# Recognizing a Small Metal-Binding Domain with Two Helices

The target is an HMA domain-containing protein from Comamonadaceae, and the binder is an 82-residue minibinder. Domains of this family typically bind metal ions through a pair of cysteines, here Cys12 and Cys15. Both the structures and the binding changes described below come from computation; none was measured in an experiment.

Target sequence: MKYSFHVEGMTCEHCEKAVVRAVRQLDRSAQVLADRTQNKVEVESSASAQDITQAIADEGYKVVA

Starting binder sequence: SLEEYLARRRARKFLRKARAHARENGLREVAERIEEAKRAVDHGSVEEVIEALKLLLAAIPEDEPYYRSLAQNHIRAFKELQ

Here is the predicted structure of the unmutated complex.
Amino acid sequence: MKYSFHVEGMTCEHCEKAVVRAVRQLDRSAQVLADRTQNKVEVESSASAQDITQAIADEGYKVVA
Amino acid sequence: SLEEYLARRRARKFLRKARAHARENGLREVAERIEEAKRAVDHGSVEEVIEALKLLLAAIPEDEPYYRSLAQNHIRAFKELQ
């Protein structure tokens, strides 16, 4: 499944890496691109959108859509 | 409420990571503010949590943008509960 999320709160490069790590901890084979300049996180994963959203939120970032 | 519960749980996770980092780097004032914020998250009102997180943010050096960013994000999350 391919997802595109609107994610607020990524204000530095480390923030983008933290989001990538959080999703990959949920699904080790996930392909993740976090782009703080567009407030966007794109994910290809077998995990559900709900689980991915929760993983990102648990790291301190807000998933809007 | 579920929203408040989740905000507090996420703040605890952040505070644990921040405490480990502060200890590793000798950031004593930051560590003290973290302990105050932990008590507020565990026992305080939403308003008390916000104030404790603001004091923590003020103590975090400007060369720690990741932890400053997370503190700001958690402050915003608690403000949205008000």

## The site

The binder was modelled to meet the target mainly through helix 1 and helix 4. On helix 1, binder Arg9 and Arg10 formed salt bridges with target Asp58, and binder Lys13 and Lys17 did so with target Glu59. Arg10 also lay against target Ala57.

On helix 4, binder Tyr66 covered target Cys12, His14, Cys15 and Ala18. Binder Ser69 hydrogen-bonded to target Thr11 and the backbone of target Gly9, while Leu70 rested on target Tyr61. Binder Asn73 hydrogen-bonded to the backbone of target Gly9 and Gly60, and binder Glu80 paired with target Lys62. The target thus offers an acidic edge, a small patch around its cysteines, and loops with exposed backbone.

## Candidate 1: Leu6 to Lys and Arg9 to His

Both changes lay on binder helix 1. Together they were predicted to impair binding severely, and the running best stayed as it was. Leu6 had no steady target contact, whereas Arg9 had paired with target Asp58. Neither new side chain could be placed reliably. Histidine is a weaker positive partner for an aspartate than arginine, which may have contributed, but the two effects cannot be separated.

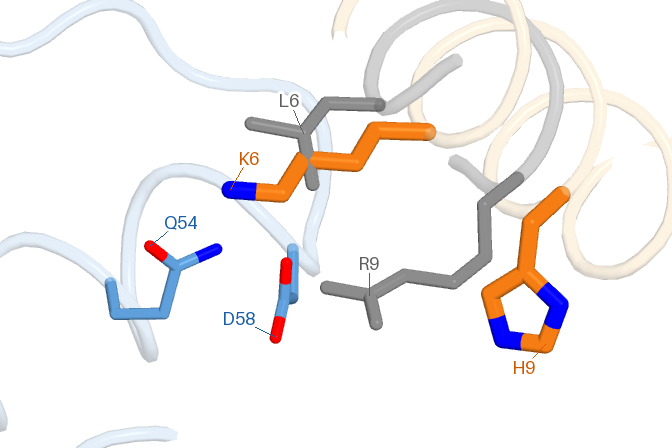
Leu6 to Lys and Arg9 to His on the binder, with target Gln54 and Asp58; the old side chains are gray, the new ones orange and the target's residues blue. The close-ups each come from a single predicted structure, whose polar contacts are dashed; only those that persist from model to model count as bonds in the text.

## Candidate 2: Tyr66 to Met

This helix 4 change was computed to be strongly unfavorable, so Tyr66 was kept. The tyrosine had covered target Cys12, His14, Cys15 and Ala18; the methionine had no dependable modelled position there. Methionine is greasy and flexible but lacks an aromatic ring, so the flat, rigid ring was probably what this patch favored.

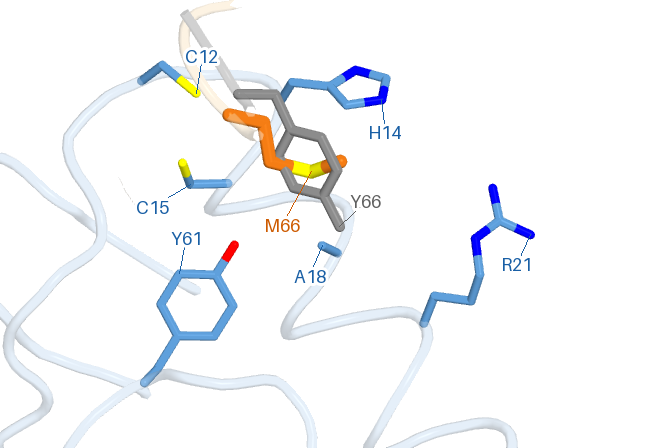
Tyr66 to Met on the binder, with target Cys12, His14, Cys15, Ala18, Arg21 and Tyr61.

## Candidate 3: Ser69 to Asn

With this change on helix 4, computed binding stayed about level, and the running best kept its serine. Asn69 retained both of the serine's hydrogen bonds, to target Thr11 and the backbone of target Gly9. It also touched Thr11 and Cys15 more closely, and binder Leu70 gained contact with target Gly60. The similar polarity of the two side chains plausibly explains the small difference; the added contacts brought no clear predicted gain.

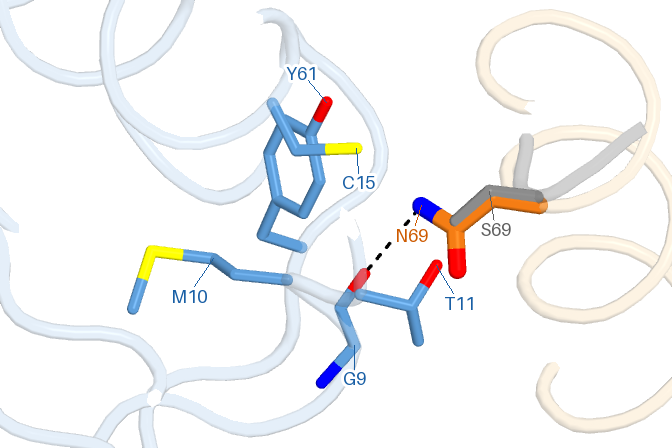
Ser69 to Asn on the binder, with target Gly9, Met10, Thr11, Cys15 and Tyr61.

## Candidate 4: Glu47 to Arg and Leu55 to Asp

Both changes were on binder helix 3, and computed binding went up as a result. The pair was carried forward into a new running best. None of the side chains, old or new, had a steady target contact, so the interface does not explain the gain. Nor can it be assigned to either change alone.

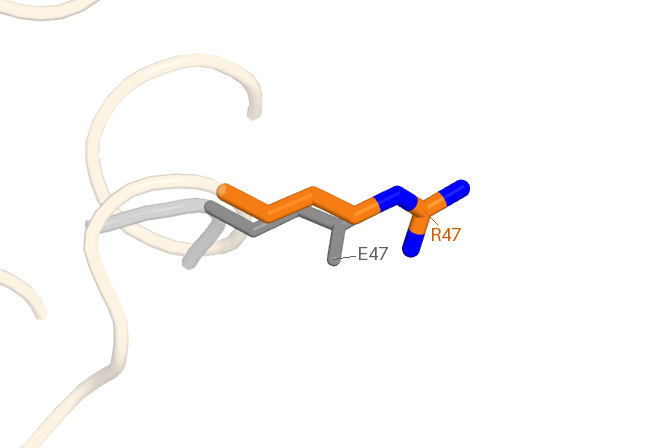
Glu47 to Arg on the binder, where no target residue is close enough to be drawn.

## Candidate 5: Lys13 to Ser and Tyr66 to Glu

One change fell on helix 1, the other on helix 4. The double change was predicted to impair binding severely and was not kept. Lys13 had paired with target Glu59, and Tyr66 had covered the patch around the target's cysteines. Neither replacement had a reliable modelled position. Serine cannot supply the lost positive charge, and glutamate puts a charge where an aromatic ring had been; either could have done the damage.

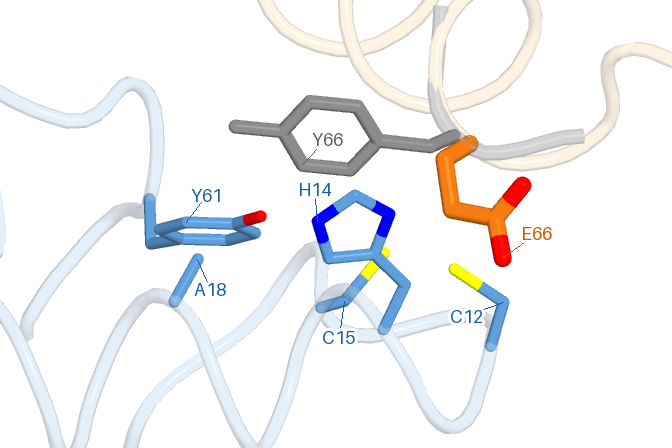
Tyr66 to Glu on the binder, laid onto the earlier design's pose, with target Cys12, His14, Cys15, Ala18 and Tyr61.

## Candidate 6: Pro65 to Glu

Placed on helix 4 beside Tyr66, this change was predicted to improve binding, and Glu65 joined the running best. The proline had made no steady target contact, and the glutamate made only a marginal one, with target Cys12. So slight a contact hardly accounts for the gain. Glutamate generally suits a helix better than proline, so a steadier helix is one possible reason.

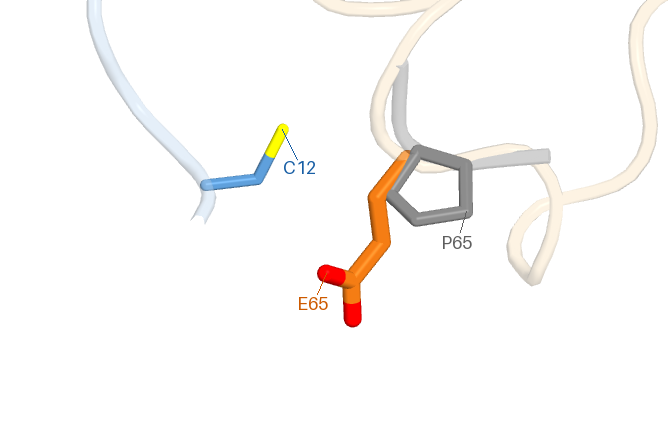
Pro65 to Glu on the binder, with target Cys12.

## Candidate 7: Leu70 to Gln

Computed binding went down sharply with this helix 4 change, and leucine stayed. Leu70 had rested on target Tyr61. Gln70 instead hydrogen-bonded to Tyr61 and to the backbone of target Glu59, yet these new bonds did not compensate in the prediction. A likely reason is that a polar side chain fits poorly where a greasy one had met an aromatic ring.

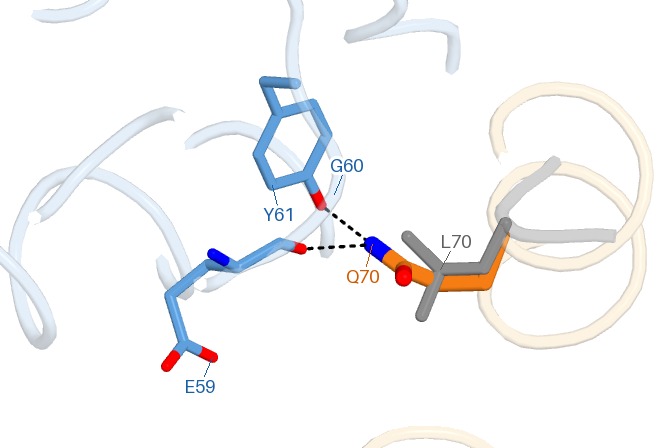
Leu70 to Gln on the binder, with target Glu59, Gly60 and Tyr61.

## Candidate 8: Glu65 to Asp and Glu80 to Val

These two helix 4 changes were together computed to be strongly unfavorable, and neither was adopted. Asp65 kept the faint contact with target Cys12 that Glu65 had made. Val80, by contrast, lost the salt bridge between Glu80 and target Lys62, since valine carries no charge. That loss is the more visible difference, though the pair does not prove it was the cause.

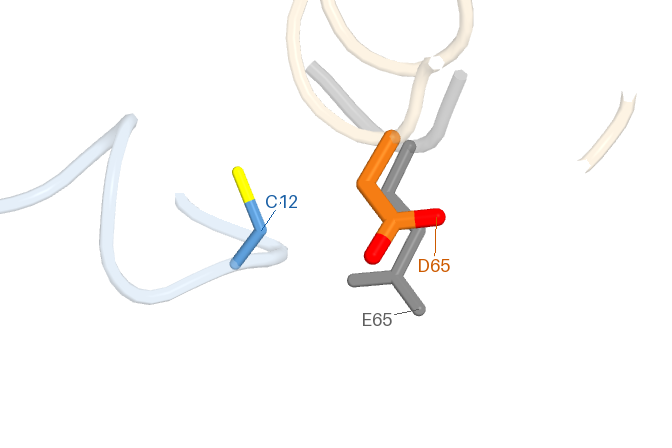
Glu65 to Asp on the binder, with target Cys12.

## Candidate 9: Ser69 to Leu and Glu80 to Gln

Also a pair on helix 4, this combination was predicted to weaken binding greatly, leaving the running best unchanged. Ser69 had hydrogen-bonded to target Thr11 and the backbone of Gly9, and Glu80 had paired with target Lys62. Neither new side chain was placed with confidence. Leucine may be too bulky for its spot, and glutamine lacks the charge to match a lysine, but the shares of blame remain unknown.

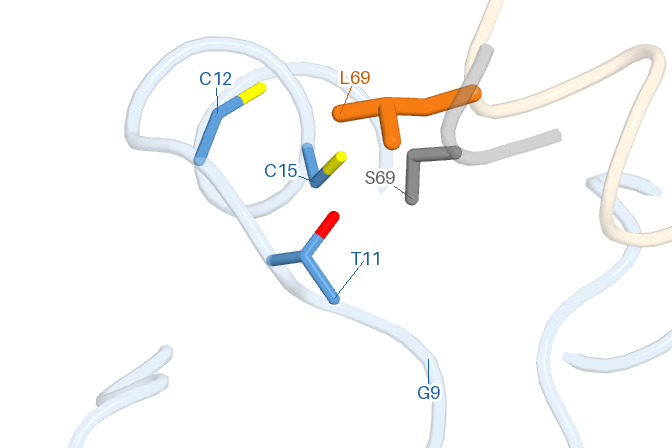
Ser69 to Leu on the binder, with target Gly9, Thr11, Cys12 and Cys15.

## Candidate 10: Lys17 to His

This change on helix 1 was predicted to impair binding, by a plain rather than a large margin, and lysine was retained. Lys17 had formed a salt bridge with target Glu59; His17 made no steady contact with the target. Histidine is shorter and mostly uncharged at neutral pH, which probably left the glutamate without that partner.

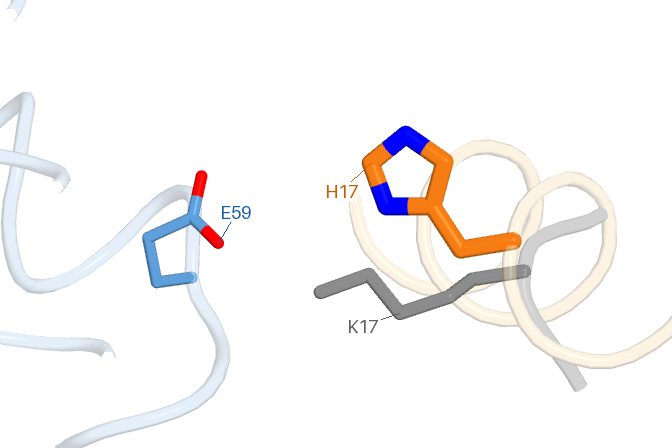
Lys17 to His on the binder, with target Glu59.

## Candidate 11: His74 to Tyr

On helix 4, this change left computed binding about where it was, and histidine remained. His74 had only grazed target Gly60, while Tyr74 lay more firmly against it, and binder Leu70 also gained contact with that glycine. The larger aromatic surface brought more contact but no clear predicted benefit, and the contacts do not show why.

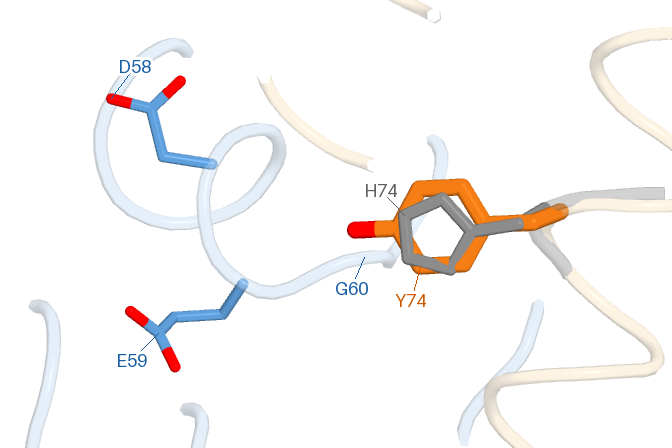
His74 to Tyr on the binder, with target Asp58, Glu59 and Gly60.

## Candidate 12: Lys17 to Ile

Here the helix 1 lysine gave way to a greasy side chain, a change computed to be strongly unfavorable. Lysine was kept. Its salt bridge with target Glu59 had no counterpart in the variant, whose isoleucine could not be placed reliably. An uncharged, water-avoiding side chain is a poor match for a glutamate, which likely explains the drop.

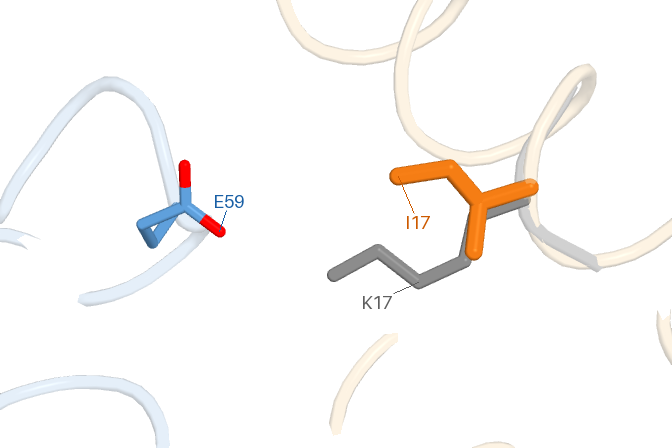
Lys17 to Ile on the binder, laid onto the earlier design's pose, with target Glu59.

## Candidate 13: Asn73 to Gly

This helix 4 change was predicted to impair binding severely, so asparagine stayed. The Asn73 side chain had hydrogen-bonded to the backbone of target Gly9 and Gly60 and touched Gly9. Glycine has no side chain to make such bonds, and it also tends to loosen helices; either effect could lie behind the loss. The variant's modelled position was itself unreliable.

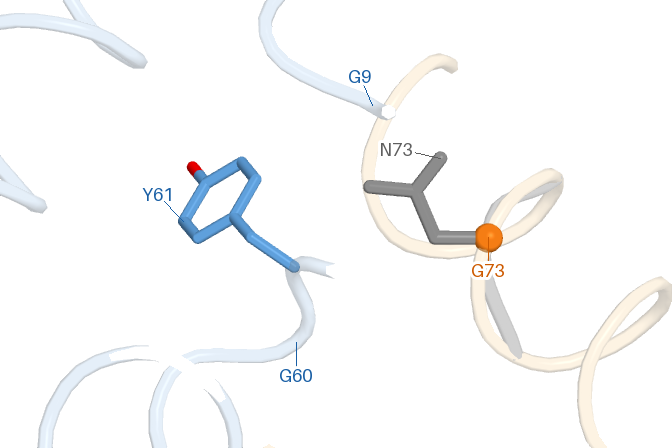
Asn73 to Gly on the binder, laid onto the earlier design's pose, with target Gly9, Gly60 and Tyr61.

## Candidate 14: Ser69 to Ala

Computed binding went up by a large margin with this helix 4 change, and Ala69 entered the running best. This happened although the serine's hydrogen bonds to target Thr11 and the backbone of Gly9 were lost. Alanine made only light contact with Thr11 and Cys15. Perhaps a small, nonpolar side chain suits this close spot because it has no polar group to bury.

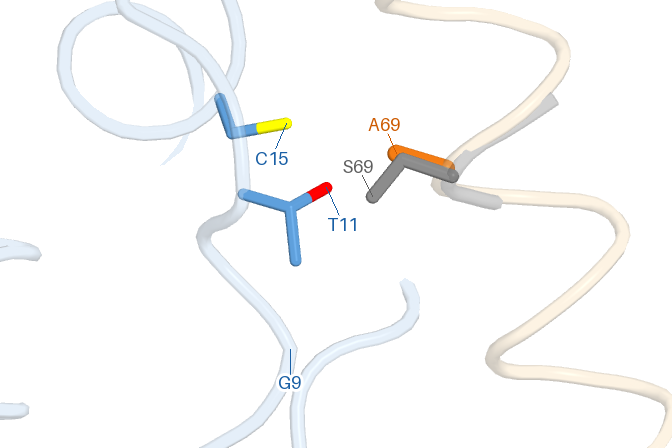
Ser69 to Ala on the binder, with target Gly9, Thr11 and Cys15.

## Candidate 15: Tyr66 to Pro

With this helix 4 change, binding was predicted to be far weaker, and tyrosine held its place. In the running best, Tyr66 lay against target His14, Cys15 and Ala18; Pro66 kept only His14. Binder Glu65 gained contact with target Cys12, and Leu70 with Gly60, but these did not offset the loss. Proline is smaller and has no aromatic ring, a likely reason for the poorer cover.

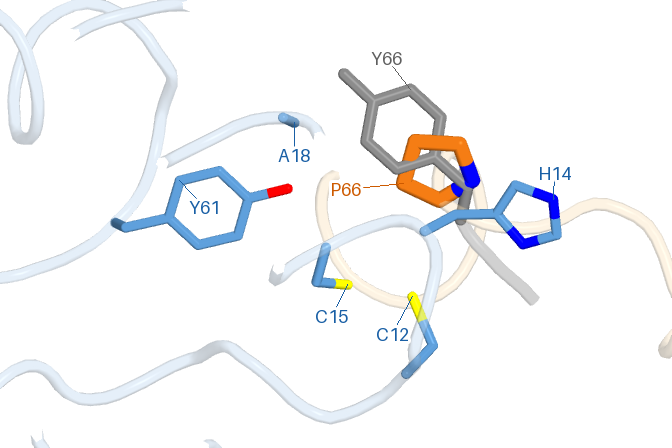
Tyr66 to Pro on the binder, with target Cys12, His14, Cys15, Ala18 and Tyr61.

## Candidate 16: Asp55 to Arg and Gln72 to Glu

One change sat on helix 3 and the other on helix 4. Together they were computed to be nearly neutral, and the running best was left alone. Neither position had a steady target contact before or after, which fits the small effect, although opposing effects could also have cancelled.

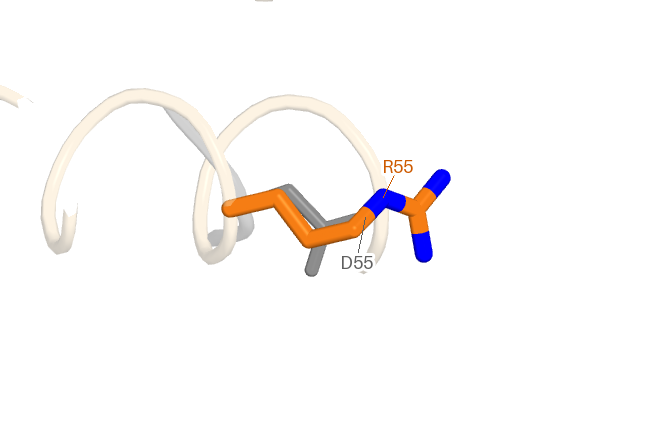
Asp55 to Arg on the binder, where no target residue is close enough to be drawn.

## Candidate 17: Glu80 to Asp

This conservative change on helix 4 made little difference to computed binding, and glutamate was kept. Asp80 preserved the salt bridge with target Lys62. The shared negative charge probably matters more here than the small difference in length.

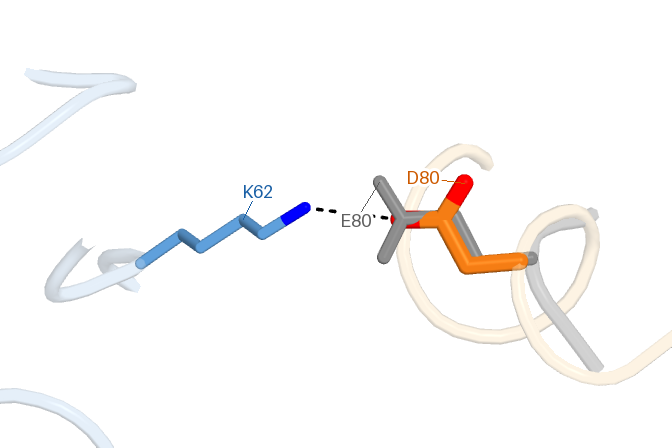
Glu80 to Asp on the binder, with target Lys62.

## Candidate 18: Leu70 to Ile

The last change, on helix 4, was predicted to impair binding severely, and leucine remained. Ile70 still lay against target Tyr61, as Leu70 had, so the listed contacts do not explain the drop. The two side chains are equally greasy but branch differently, which suggests that shape matters here.

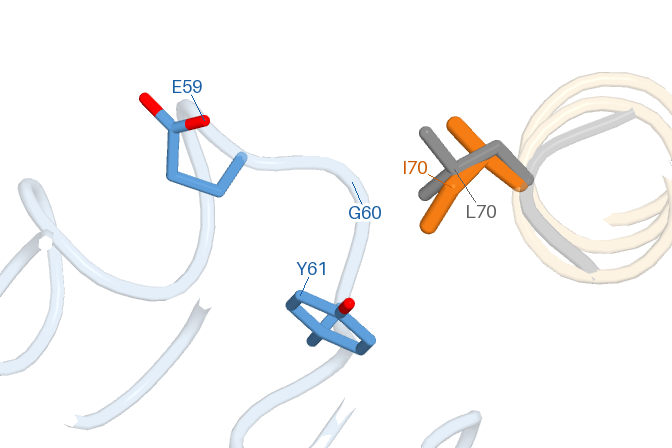
Leu70 to Ile on the binder, with target Glu59, Gly60 and Tyr61.

## The overall best

The best design was the running best set by candidate 14. It carried Glu47 to Arg, Leu55 to Asp, Pro65 to Glu and Ser69 to Ala, and its binding was predicted to be far stronger than the starting design's.

Final binder sequence: SLEEYLARRRARKFLRKARAHARENGLREVAERIEEAKRAVDHGSVREVIEALKDLLAAIPEDEEYYRALAQNHIRAFKELQ

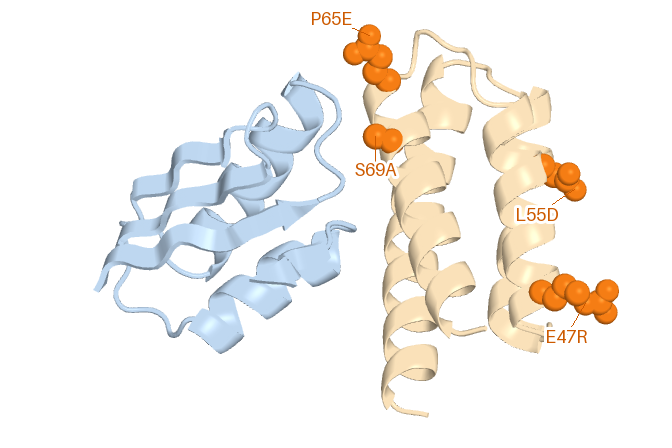
The whole final complex, with the target in pale blue, the binder in pale orange and the side chains that differ from the start as orange spheres.

## What this target wants from a binder

The predictions favor a positively charged helix 1 facing the target's acidic edge. Lys17 is the clearest case: both uncharged or weakly charged replacements lost ground opposite target Glu59. Arg9 and Lys13 seem to follow the same logic, but each was changed only alongside another residue. Arg10 was never tested.

On helix 4, position 66 calls for tyrosine over the patch formed by target His14, Cys15 and Ala18. Methionine and proline each failed there in the predictions, as did glutamate in a pair. Position 70 favors leucine specifically, since neither a polar side chain nor a differently branched greasy one served. Position 73 favors asparagine, which reaches the target's loop backbone, over glycine.

Position 69 favors small, nonpolar alanine. Serine and asparagine made more hydrogen bonds yet were predicted to bind less well, a reminder that counting bonds can mislead. Leucine may be too large, though it was tried only in a pair. Position 80 wants a negative charge opposite target Lys62: aspartate served about as well as glutamate, while the uncharged replacements appeared only in losing pairs.

Away from the direct contacts, glutamate at position 65 was favored over proline, and the helix 3 pair helped for reasons the interface does not reveal. What the predictions advise against is removing charge from the salt bridges, replacing the tyrosine at 66, or trading the leucine at 70 for extra hydrogen bonds.